Engineer: The target is a polymerase beta nucleotidyltransferase domain-containing protein from Campylobacterales: MSESTIIDTLKQIKERYHLPELYLFGSYAKHTNHAKSDIDVAVKLEKTDAFLLIRVMQEIQERLNVKVDLVQLRDRMNPYLKKTILEEGIRV

The starting binder is an antibody Fv: VH: QVQLVQSGAEVKKPGASVKVSCKAFGYGVHLRRIHWVRQAPGQGLEWVGWILPLTGETNYAQKFQGRVTMTRDTSISTAYMELSRLRSDDTAVYYCARRTFSASEGQFRAYWGQGTMVTVSS VL: DIQMTQSPSSVSASVGDRVTIACRASQSIDAFLNWYQQRPGKAPQLLIYAASSLVSGVPSRFSGSGSGTDFTLTINSLQPEDFATYYCQQMWGFPRTFGGGTKLEIK

Folding the sequences together gives this model.
């Protein structure tokens, strides 16, 4: 699966769910024993919505066939992680 | 497991250019910035800049602006740092490095290339 | 640019000693500070990020503390393999800048 496919899929999901901000920020890794990949995605919401977070996570996992760690960007979160997402993440 | 492998040592004359390569192994290698850091013999570490292989976007330390060019070839997962108009004080080991974060593990990791010695002498 | 000042520039100590290395930033960098260990002839390795968060696999005798402008790296019960040079690095802004290093020599 190409990196461009990951980015394009995330753009489509951002548009579909009207997400204010979406970032790809963590490592993309293939698990050696099962050919399964992990990606780390950060999403900004206007308000916390657990059902929306689950639906977004599930659609990313289904369309890309990967395990996703989804983090909500919040004003009150670990500042080092927030800075890493904003500085080193890929804004979609 | 991410691994960074750099090109071999180089000897250059003042005024020449050098191009150091950094090949990345693993998945998602184009999605993370490659940083370049140098170390003159017996001295400390100096950040040169970064490149994001996905887009080609760069950020250079002002000291190197106008002399450094970072590029990449995504088809072979390789980043390059070229330094022009070399001076004797550019003699250093040049490292590429990348940092990763895993939300599932809750931690950062850093990976460094083995270093490339560039010697500038008359 | 943010200047990072390390002290001491070198230290000699015995196995089992506690060693403390200081790093001072020219402006507040919150807790955005890394510590690296560099053994002779090797690339640096990340020990601590965010001033106090220990990288997985790094021995628990290493610890970091501080925020703002003043930071410390402490090695409790020094071991022979801790012979190396240690660098702090600010992660607040660009350009990234490093301290001048502290060479730890074992008596």
């Amino acid at each position: 699966m190409s990196e461009s496919t990951i980015i394009d899929t995330l753009k489509q999901i951002k548009e579909r769910y009207h997400l204010p901000e979406l970032y790809l920020f963590g490592s993309y890794a293939k698990h050696t024993n099962h050919a399964k990949s992990d990606i780390d995605v950060a999403v900004k919401l206007e308000k916390t919505d657990a059902f929306l977070l689950i639906r977004v996570m599930q659609e990313i996992q289904e369309r890309l066939n990967v395990k996703v760690d989804l983090v909500q960007l919040r004003d009150r979160m670990n500042p080092y992680l927030k800075k890493t997402i904003l500085e080193e993440g890929i804004r979609v | 497991q991410v691994q960074l492998v750099q090109s071999g040592a180089e000897v250059k004359k003042p005024g020449a250019s050098v191009k150091v390569s950094c090949k990345a192994f693993g998945y998602g290698v184009h999605l993370r910035r490659i940083h370049w850091v140098r170390q003159a013999p017996g001295q400390g570490l100096e950040w040169v800049g970064w490149i994001l292989p996905l887009t080609g976007e760069t950020n250079y330390a002002q000291k190197f602006q106008g002399r450094v060019t970072m590029t990449r070839d995504t088809s072979i997962s390789t980043a390059y740092m070229e330094l022009s108009r070399l001076r004797s004080d550019d003699t250093a080991v040049y490292y590429c490095a990348r940092r990763t974060f895993s939300a599932s593990e809750g931690q950062f990791r850093a990976y460094w290339g083995q270093g490339t010695m560039v010697t500038v002498s008359s | 640019d943010i200047q990072m000042t390390q002290s001491p520039s070198s230290v000699s100590a015995s196995v089992g000693d506690r060693v403390t290395i200081a790093c001072r930033a020219s402006q507040s960098i919150d807790a955005f500070l890394n510590w690296y260990q560099q053994r002779p002839g090797k690339a640096p390795q990340l020990l601590i990020y965010a001033a106090s968060s220990l990288v997985s696999g790094v021995p628990s005798r290493f610890s970091g503390s501080g925020s703002g402008t003043d930071f410390t790296l402490t090695i409790n019960s020094l071991q022979p393999e801790d012979f190396a040079t240690y660098y702090c690095q600010q992660m607040w802004g660009f350009p990234r800048t490093f301290g001048g290093g502290t060479k730890l020599e074992i008596k």

Where do they meet?

Analyst: The complexes are computer models, so every contact and binding outcome is predicted rather than measured. HC and LC mark the binder's heavy and light chains, unprefixed residues are the target's, and numbering runs sequentially along each chain.

HC CDR-H1 meets E3 and the stretch from L24 to K30, while CDR-H2 covers I7 and I90. CDR-H3 reaches the strand residues F25, D40 and D69, and shares the helical face from P79 to E88 with the LC. This Fv is our first working design.

Engineer: In the model, does HC Y27E tighten or loosen the complex?

Analyst: Neither; the modelled complex is about as tight. This CDR-H1 tyrosine lies against Y28, A29 and K30. Glutamate keeps the first two and hydrogen-bonds to the K30 backbone, which may offset losing the ring.

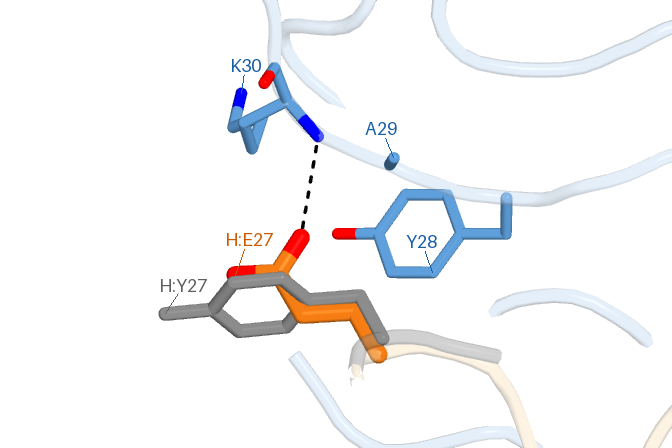
HC Y27E beside Y28, A29 and K30, with the old side chain gray, the new one orange and target residues blue. Each close-up shows one of several predicted models, with close polar atoms joined by dashes; a bond that most other predictions lack is treated as absent in the text.

Engineer: Gain, loss or no change from HC A103P?

Analyst: No real change is predicted. Proline rests on F25 and D40, but CDR-H3 loses backbone hydrogen bonds from this position to D40 and from HC S104 to D69. The effects may cancel.

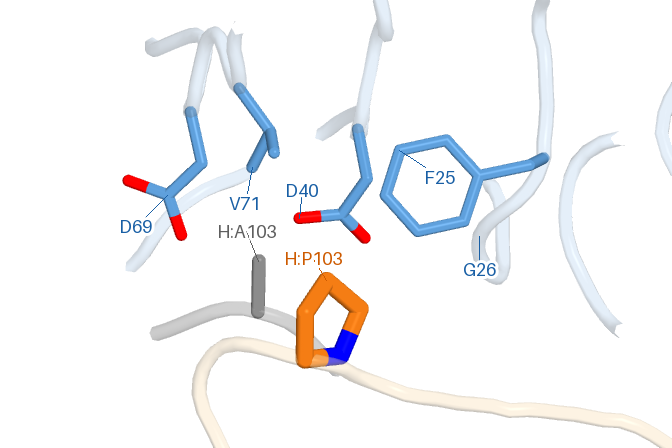
HC A103P near F25, D40 and D69.

Engineer: Is binding better after HC H30T with LC R96K, or not?

Analyst: Not better; predicted binding is much the same. Threonine still hydrogen-bonds to E3, though the backbone bond goes. In CDR-L3, lysine keeps arginine's salt bridge to E87 but drops the one to E88, which therefore seems dispensable.

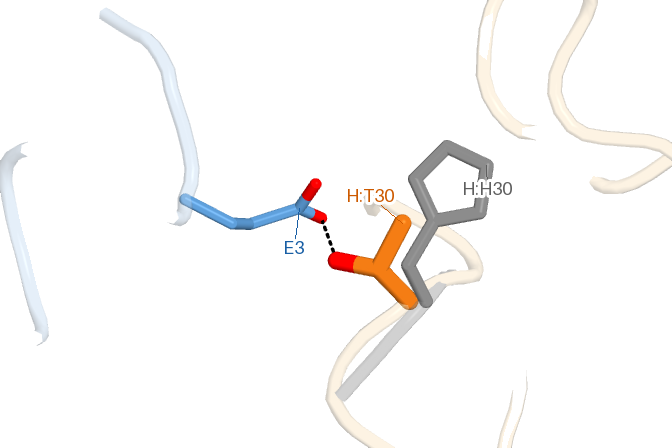
HC H30T beside E3.

Engineer: How does HC R32K change affinity?

Analyst: It is expected to leave it about level. Lysine loses the packing against F25 but, like arginine, donates hydrogen bonds to the F25 and G26 backbone.

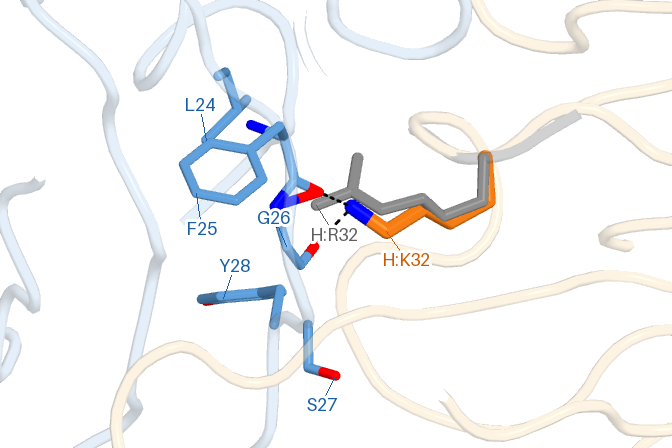
HC R32K beside F25 and G26.

Engineer: Characterise the binding outcome of HC R32L with HC S102H.

Analyst: Essentially unchanged binding, as modelled. Leucine gives up those backbone bonds and only grazes G26 and S27. Histidine hydrogen-bonds to S27, which serine hardly reaches. Either that compensates, or the arginine contributes little.

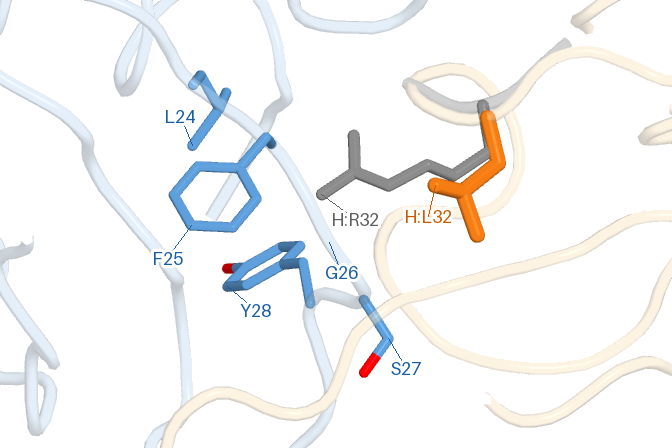
HC R32L near F25, G26 and S27.

Engineer: Does HC Y27R with LC M91V tighten or loosen the complex?

Analyst: Neither, by prediction. Arginine keeps Y28 and trades A29 and K30 for a salt bridge with D38. In CDR-L3, valine settles against Y80, which methionine only brushes. No replacement so far is carried forward.

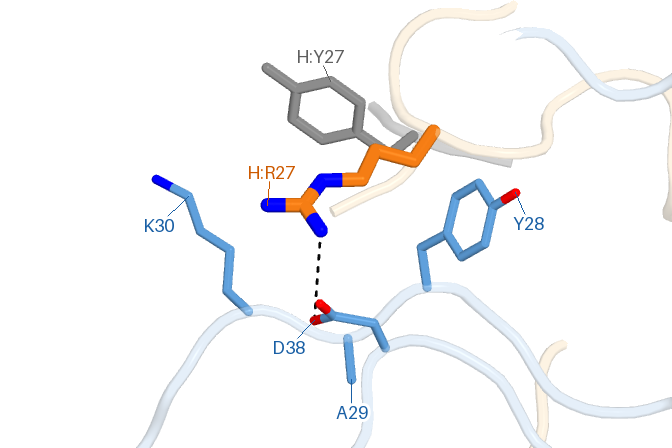
HC Y27R among Y28, K30 and D38.

Engineer: Gain, loss or no change from HC R99Y?

Analyst: A large predicted gain, and this variant becomes the working design. At the base of CDR-H3, a salt bridge to E88 gives way to tyrosine packing against that glutamate. HC L31 and HC R32 pick up Y28, and HC R33 bonds to the G89 backbone, while HC R32 stops packing on G26 and HC F101 leaves F25 and S27. Burying charge is costly, so a neutral ring may suit this spot better, though the wider rearrangement could also contribute.

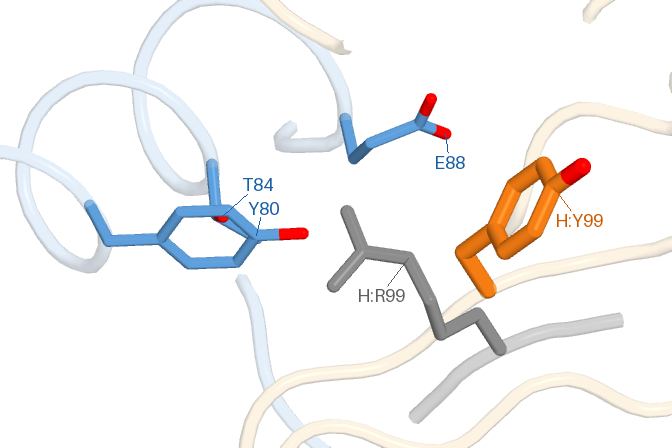
HC R99Y with Y80, T84 and E88.

Engineer: Is binding better after HC G28H with LC F32W?

Analyst: No, it is predicted to be far worse. Histidine presses against E3, I6 and Y28, where glycine makes little contact. Tryptophan retains phenylalanine's partners P79, Y80 and K83, but HC F108 loses T84 and LC N34 loses its hydrogen bond to Y80. Added bulk at either site could be responsible.

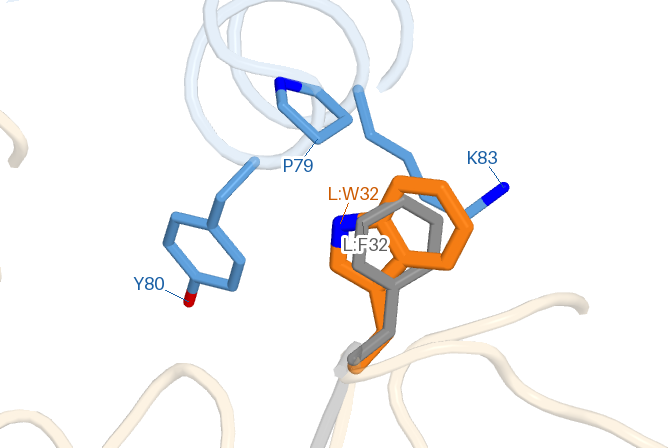
LC F32W against P79, Y80 and K83.

Engineer: How does LC F94D change affinity?

Analyst: It is expected to lower it sharply. This CDR-L3 phenylalanine leans on E87. The aspartate cannot be placed reliably, so lost packing and repulsion between carboxylates are only plausible explanations.

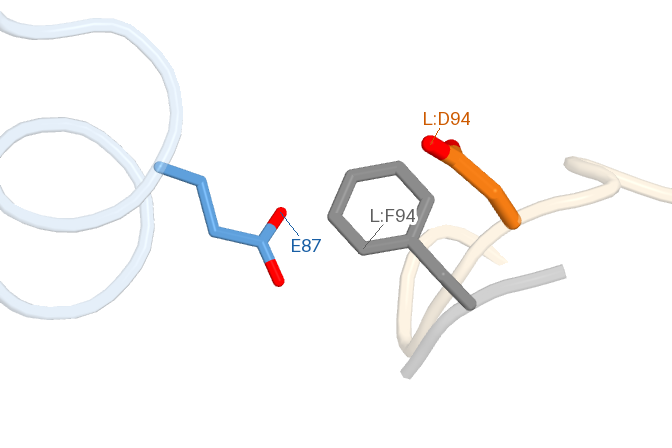
LC F94D near E87.

Engineer: Characterise the outcome of HC A103P with LC A31S.

Analyst: Computed binding is about the same, so neither is kept. Alanine already touches F25 in this working design; proline does too, and swaps the backbone bond to D40 for packing. LC position 31 only skims Y80 with either residue.

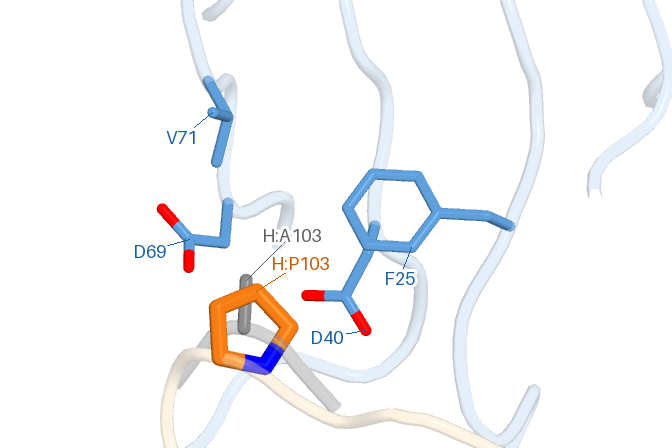
HC A103P with F25, D40, D69 and V71.

Engineer: Does HC V29S with HC H30N tighten or loosen the complex?

Analyst: It tightens the modelled complex, and both replacements join the working design. Both positions keep their hydrogen bonds to E3, and HC Y27 gains contact with I6. Smaller polar residues may let CDR-H1 settle better, but such similar contacts explain little, and neither replacement can be credited alone.

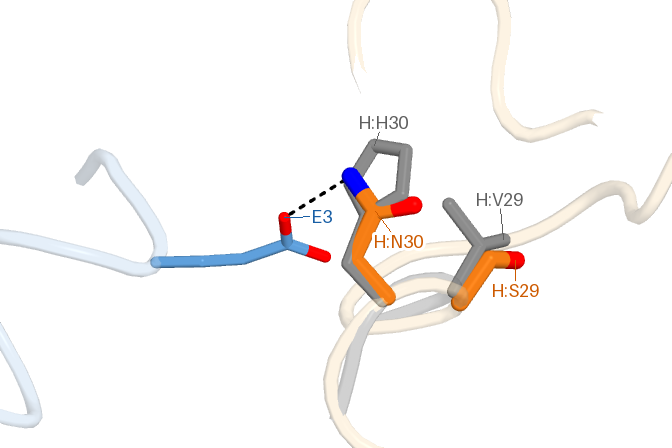
HC V29S and HC H30N beside E3.

Engineer: Gain, loss or no change from HC Y27M with HC G28V?

Analyst: A large loss in the model. Methionine keeps Y28 but loses I6. Valine lies against E3 and Y28 without glycine's backbone bond to E3, and HC R32 leaves Y28. Both variants replacing HC G28 fare badly, suggesting the loop needs glycine's smallness or flexibility, although neither isolates it.

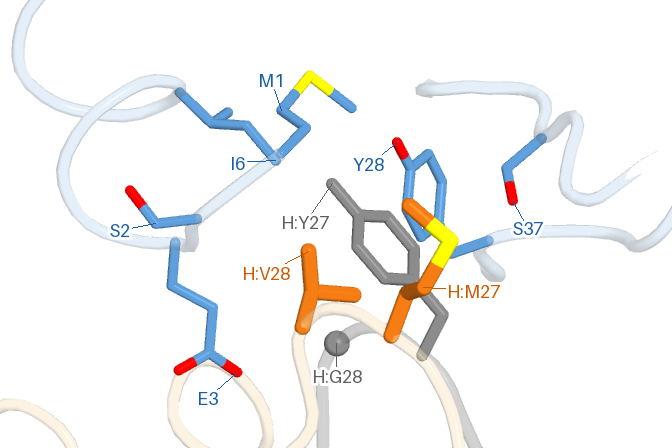
HC Y27M and HC G28V near E3, I6 and Y28.

Engineer: Is binding better after HC L52V with HC S102R, or not?

Analyst: Not; the prediction is much worse. In CDR-H2, the shorter valine scarcely reaches I90, against which leucine sits. Arginine adds a bond to the S27 backbone that serine lacks. HC R33 gains packing on E87 but loses its bonds to the E88 and G89 backbone, and HC R32 loses Y28. A weakened hold around I90 or crowding by arginine could explain it.

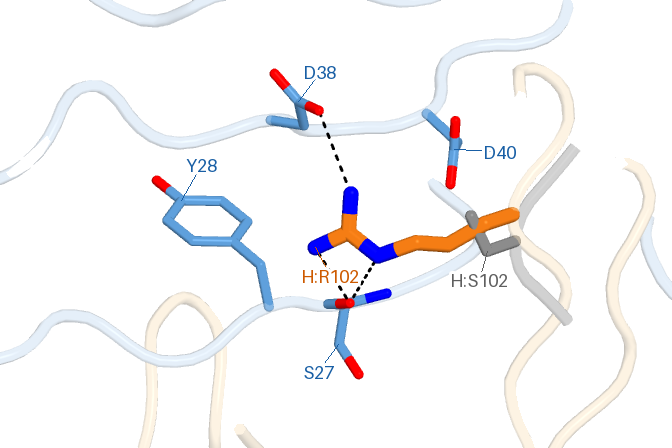
HC S102R near S27, D38 and D40.

Engineer: How does HC Y27R with HC E105N change affinity?

Analyst: Predicted affinity hardly moves, and the working design stands. Arginine loses I6 and pairs with D38, but also approaches the positive K30, perhaps cancelling the attraction. Asparagine just brushes K36, while the original glutamate has no stable partner.

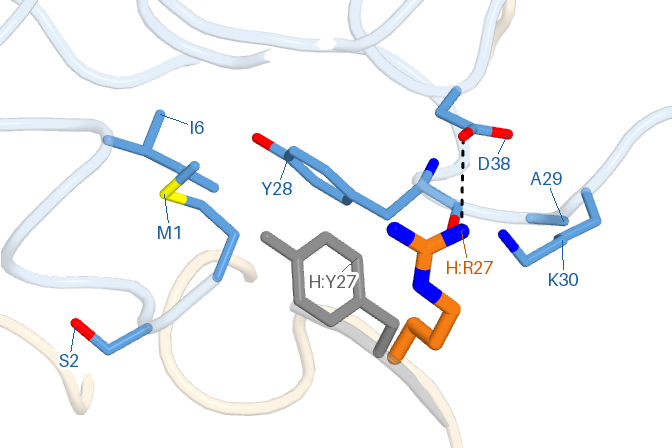
HC Y27R with I6, Y28, K30 and D38.

Engineer: Characterise the outcome of HC S104N.

Analyst: Effectively unchanged binding in the model, so it is not kept. Serine only grazes D40 and D69, and asparagine finds no lasting contact. HC F101 shifts from L81 to F25, I85 and E88 without evident benefit.

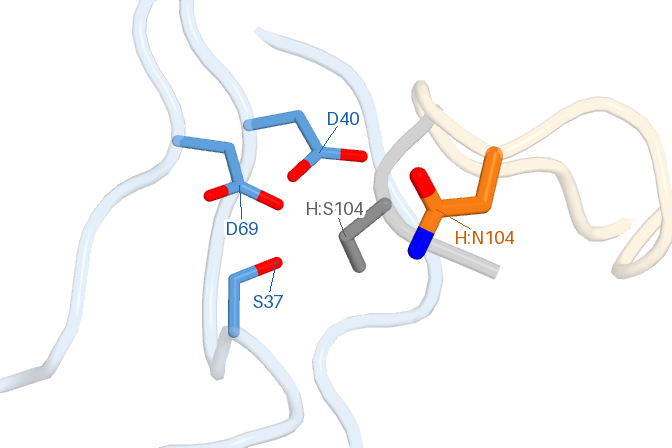
HC S104N near S37, D40 and D69.

Engineer: Does LC A31V with LC N34Y tighten or loosen the complex?

Analyst: It loosens the modelled complex. Valine loses alanine's faint touch on Y80. Tyrosine hydrogen-bonds to Y80, as asparagine does, and adds packing. HC F101 gains a backbone bond to S27, but HC F108 comes off T84. The larger ring may crowd the residues around Y80, though the pairing leaves that uncertain.

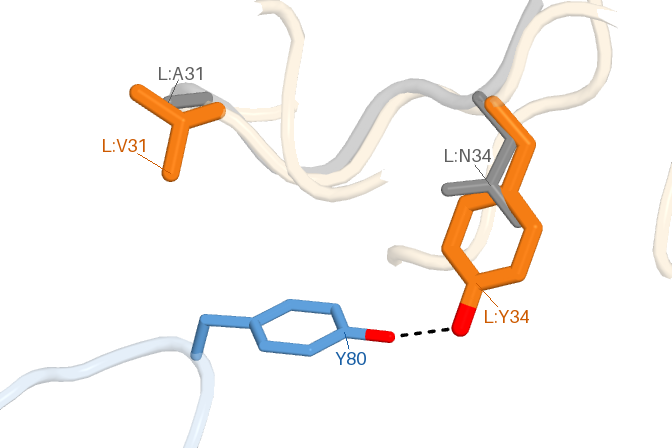
LC A31V and LC N34Y around Y80.

Engineer: Gain, loss or no change from HC A103L with LC W92D?

Analyst: A predicted gain, and both enter the working design. Leucine keeps alanine's backbone bond to D40 and extends its packing from F25 to D40, D69, V71 and L81, apparently filling a partly hydrophobic hollow. In CDR-L3, aspartate keeps tryptophan's backbone bond to K83 and adds a salt bridge with it. Either or both may supply the benefit.

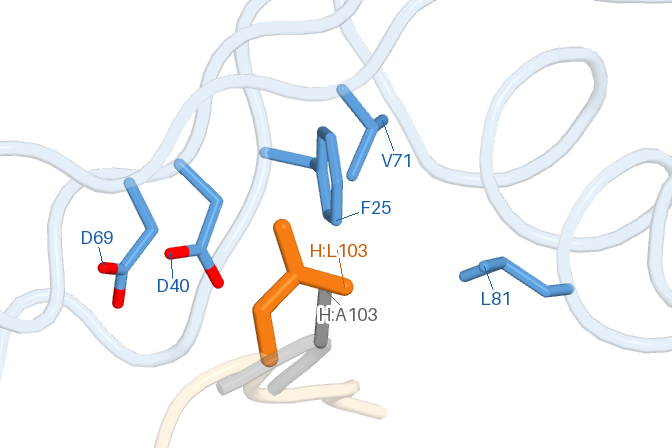
HC A103L among F25, D40, D69, V71 and L81.

Engineer: Is binding better after HC F101G with HC F108W?

Analyst: No, computed binding is far worse. Glycine bonds to the S27 backbone but has no ring to cover L81 and T84. Tryptophan keeps T84 and loses Y80. HC T100 also leaves S27, and the LC N34 bond to Y80 disappears. Together, the replacements probably undo the fit of CDR-H3 against the helical face.

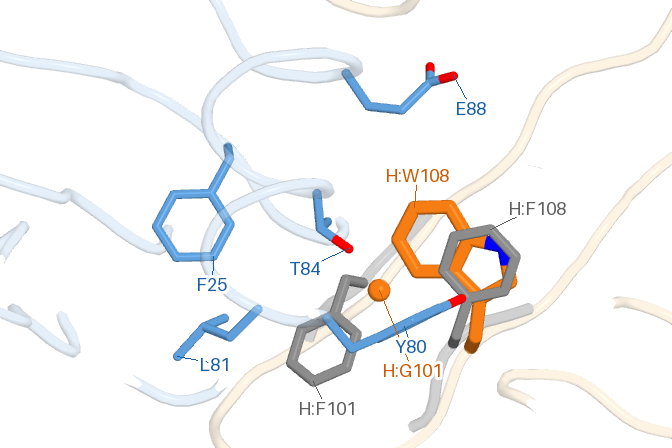
HC F101G and HC F108W near Y80, L81 and T84.

Engineer: Which design comes out best overall?

Analyst: The one carrying HC V29S, HC H30N, HC R99Y, HC A103L and LC W92D. Its interface is confidently modelled, and it is predicted to bind far better than the start: VH: QVQLVQSGAEVKKPGASVKVSCKAFGYGSNLRRIHWVRQAPGQGLEWVGWILPLTGETNYAQKFQGRVTMTRDTSISTAYMELSRLRSDDTAVYYCARYTFSLSEGQFRAYWGQGTMVTVSS VL: DIQMTQSPSSVSASVGDRVTIACRASQSIDAFLNWYQQRPGKAPQLLIYAASSLVSGVPSRFSGSGSGTDFTLTINSLQPEDFATYYCQQMDGFPRTFGGGTKLEIK

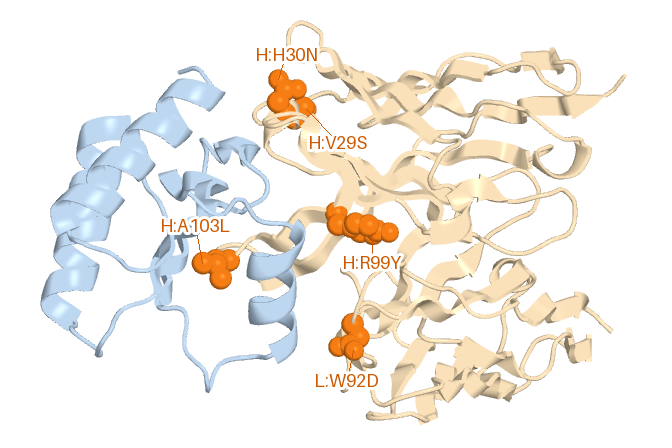
The final complex, with the target pale blue, the binder pale orange and side chains that differ from the start as orange spheres.

Engineer: What does this target want from a binder?

Analyst: The predictions favor aromatic packing along the helical face, most clearly tyrosine over arginine at HC 99 against E88, and phenylalanine over aspartate at LC 94 against E87. Paired variants support keeping HC F101 and HC F108 over Y80, L81 and T84, with LC F32 and LC N34 around Y80.

Also on paired evidence, they favor leucine at HC 103 among F25, V71 and L81, leucine at HC 52 on I90, and aspartate at LC 92 facing K83. Beside E3, they prefer the small, hydrogen-bonding run of HC G28, HC S29 and HC N30.

They discourage enlarging HC G28, adding bulky rings around Y80, or stripping hydrophobic cover from the helical face. Extra salt bridges are no guarantee: reaching D38 from HC 27 brings no predicted benefit in either variant that does so.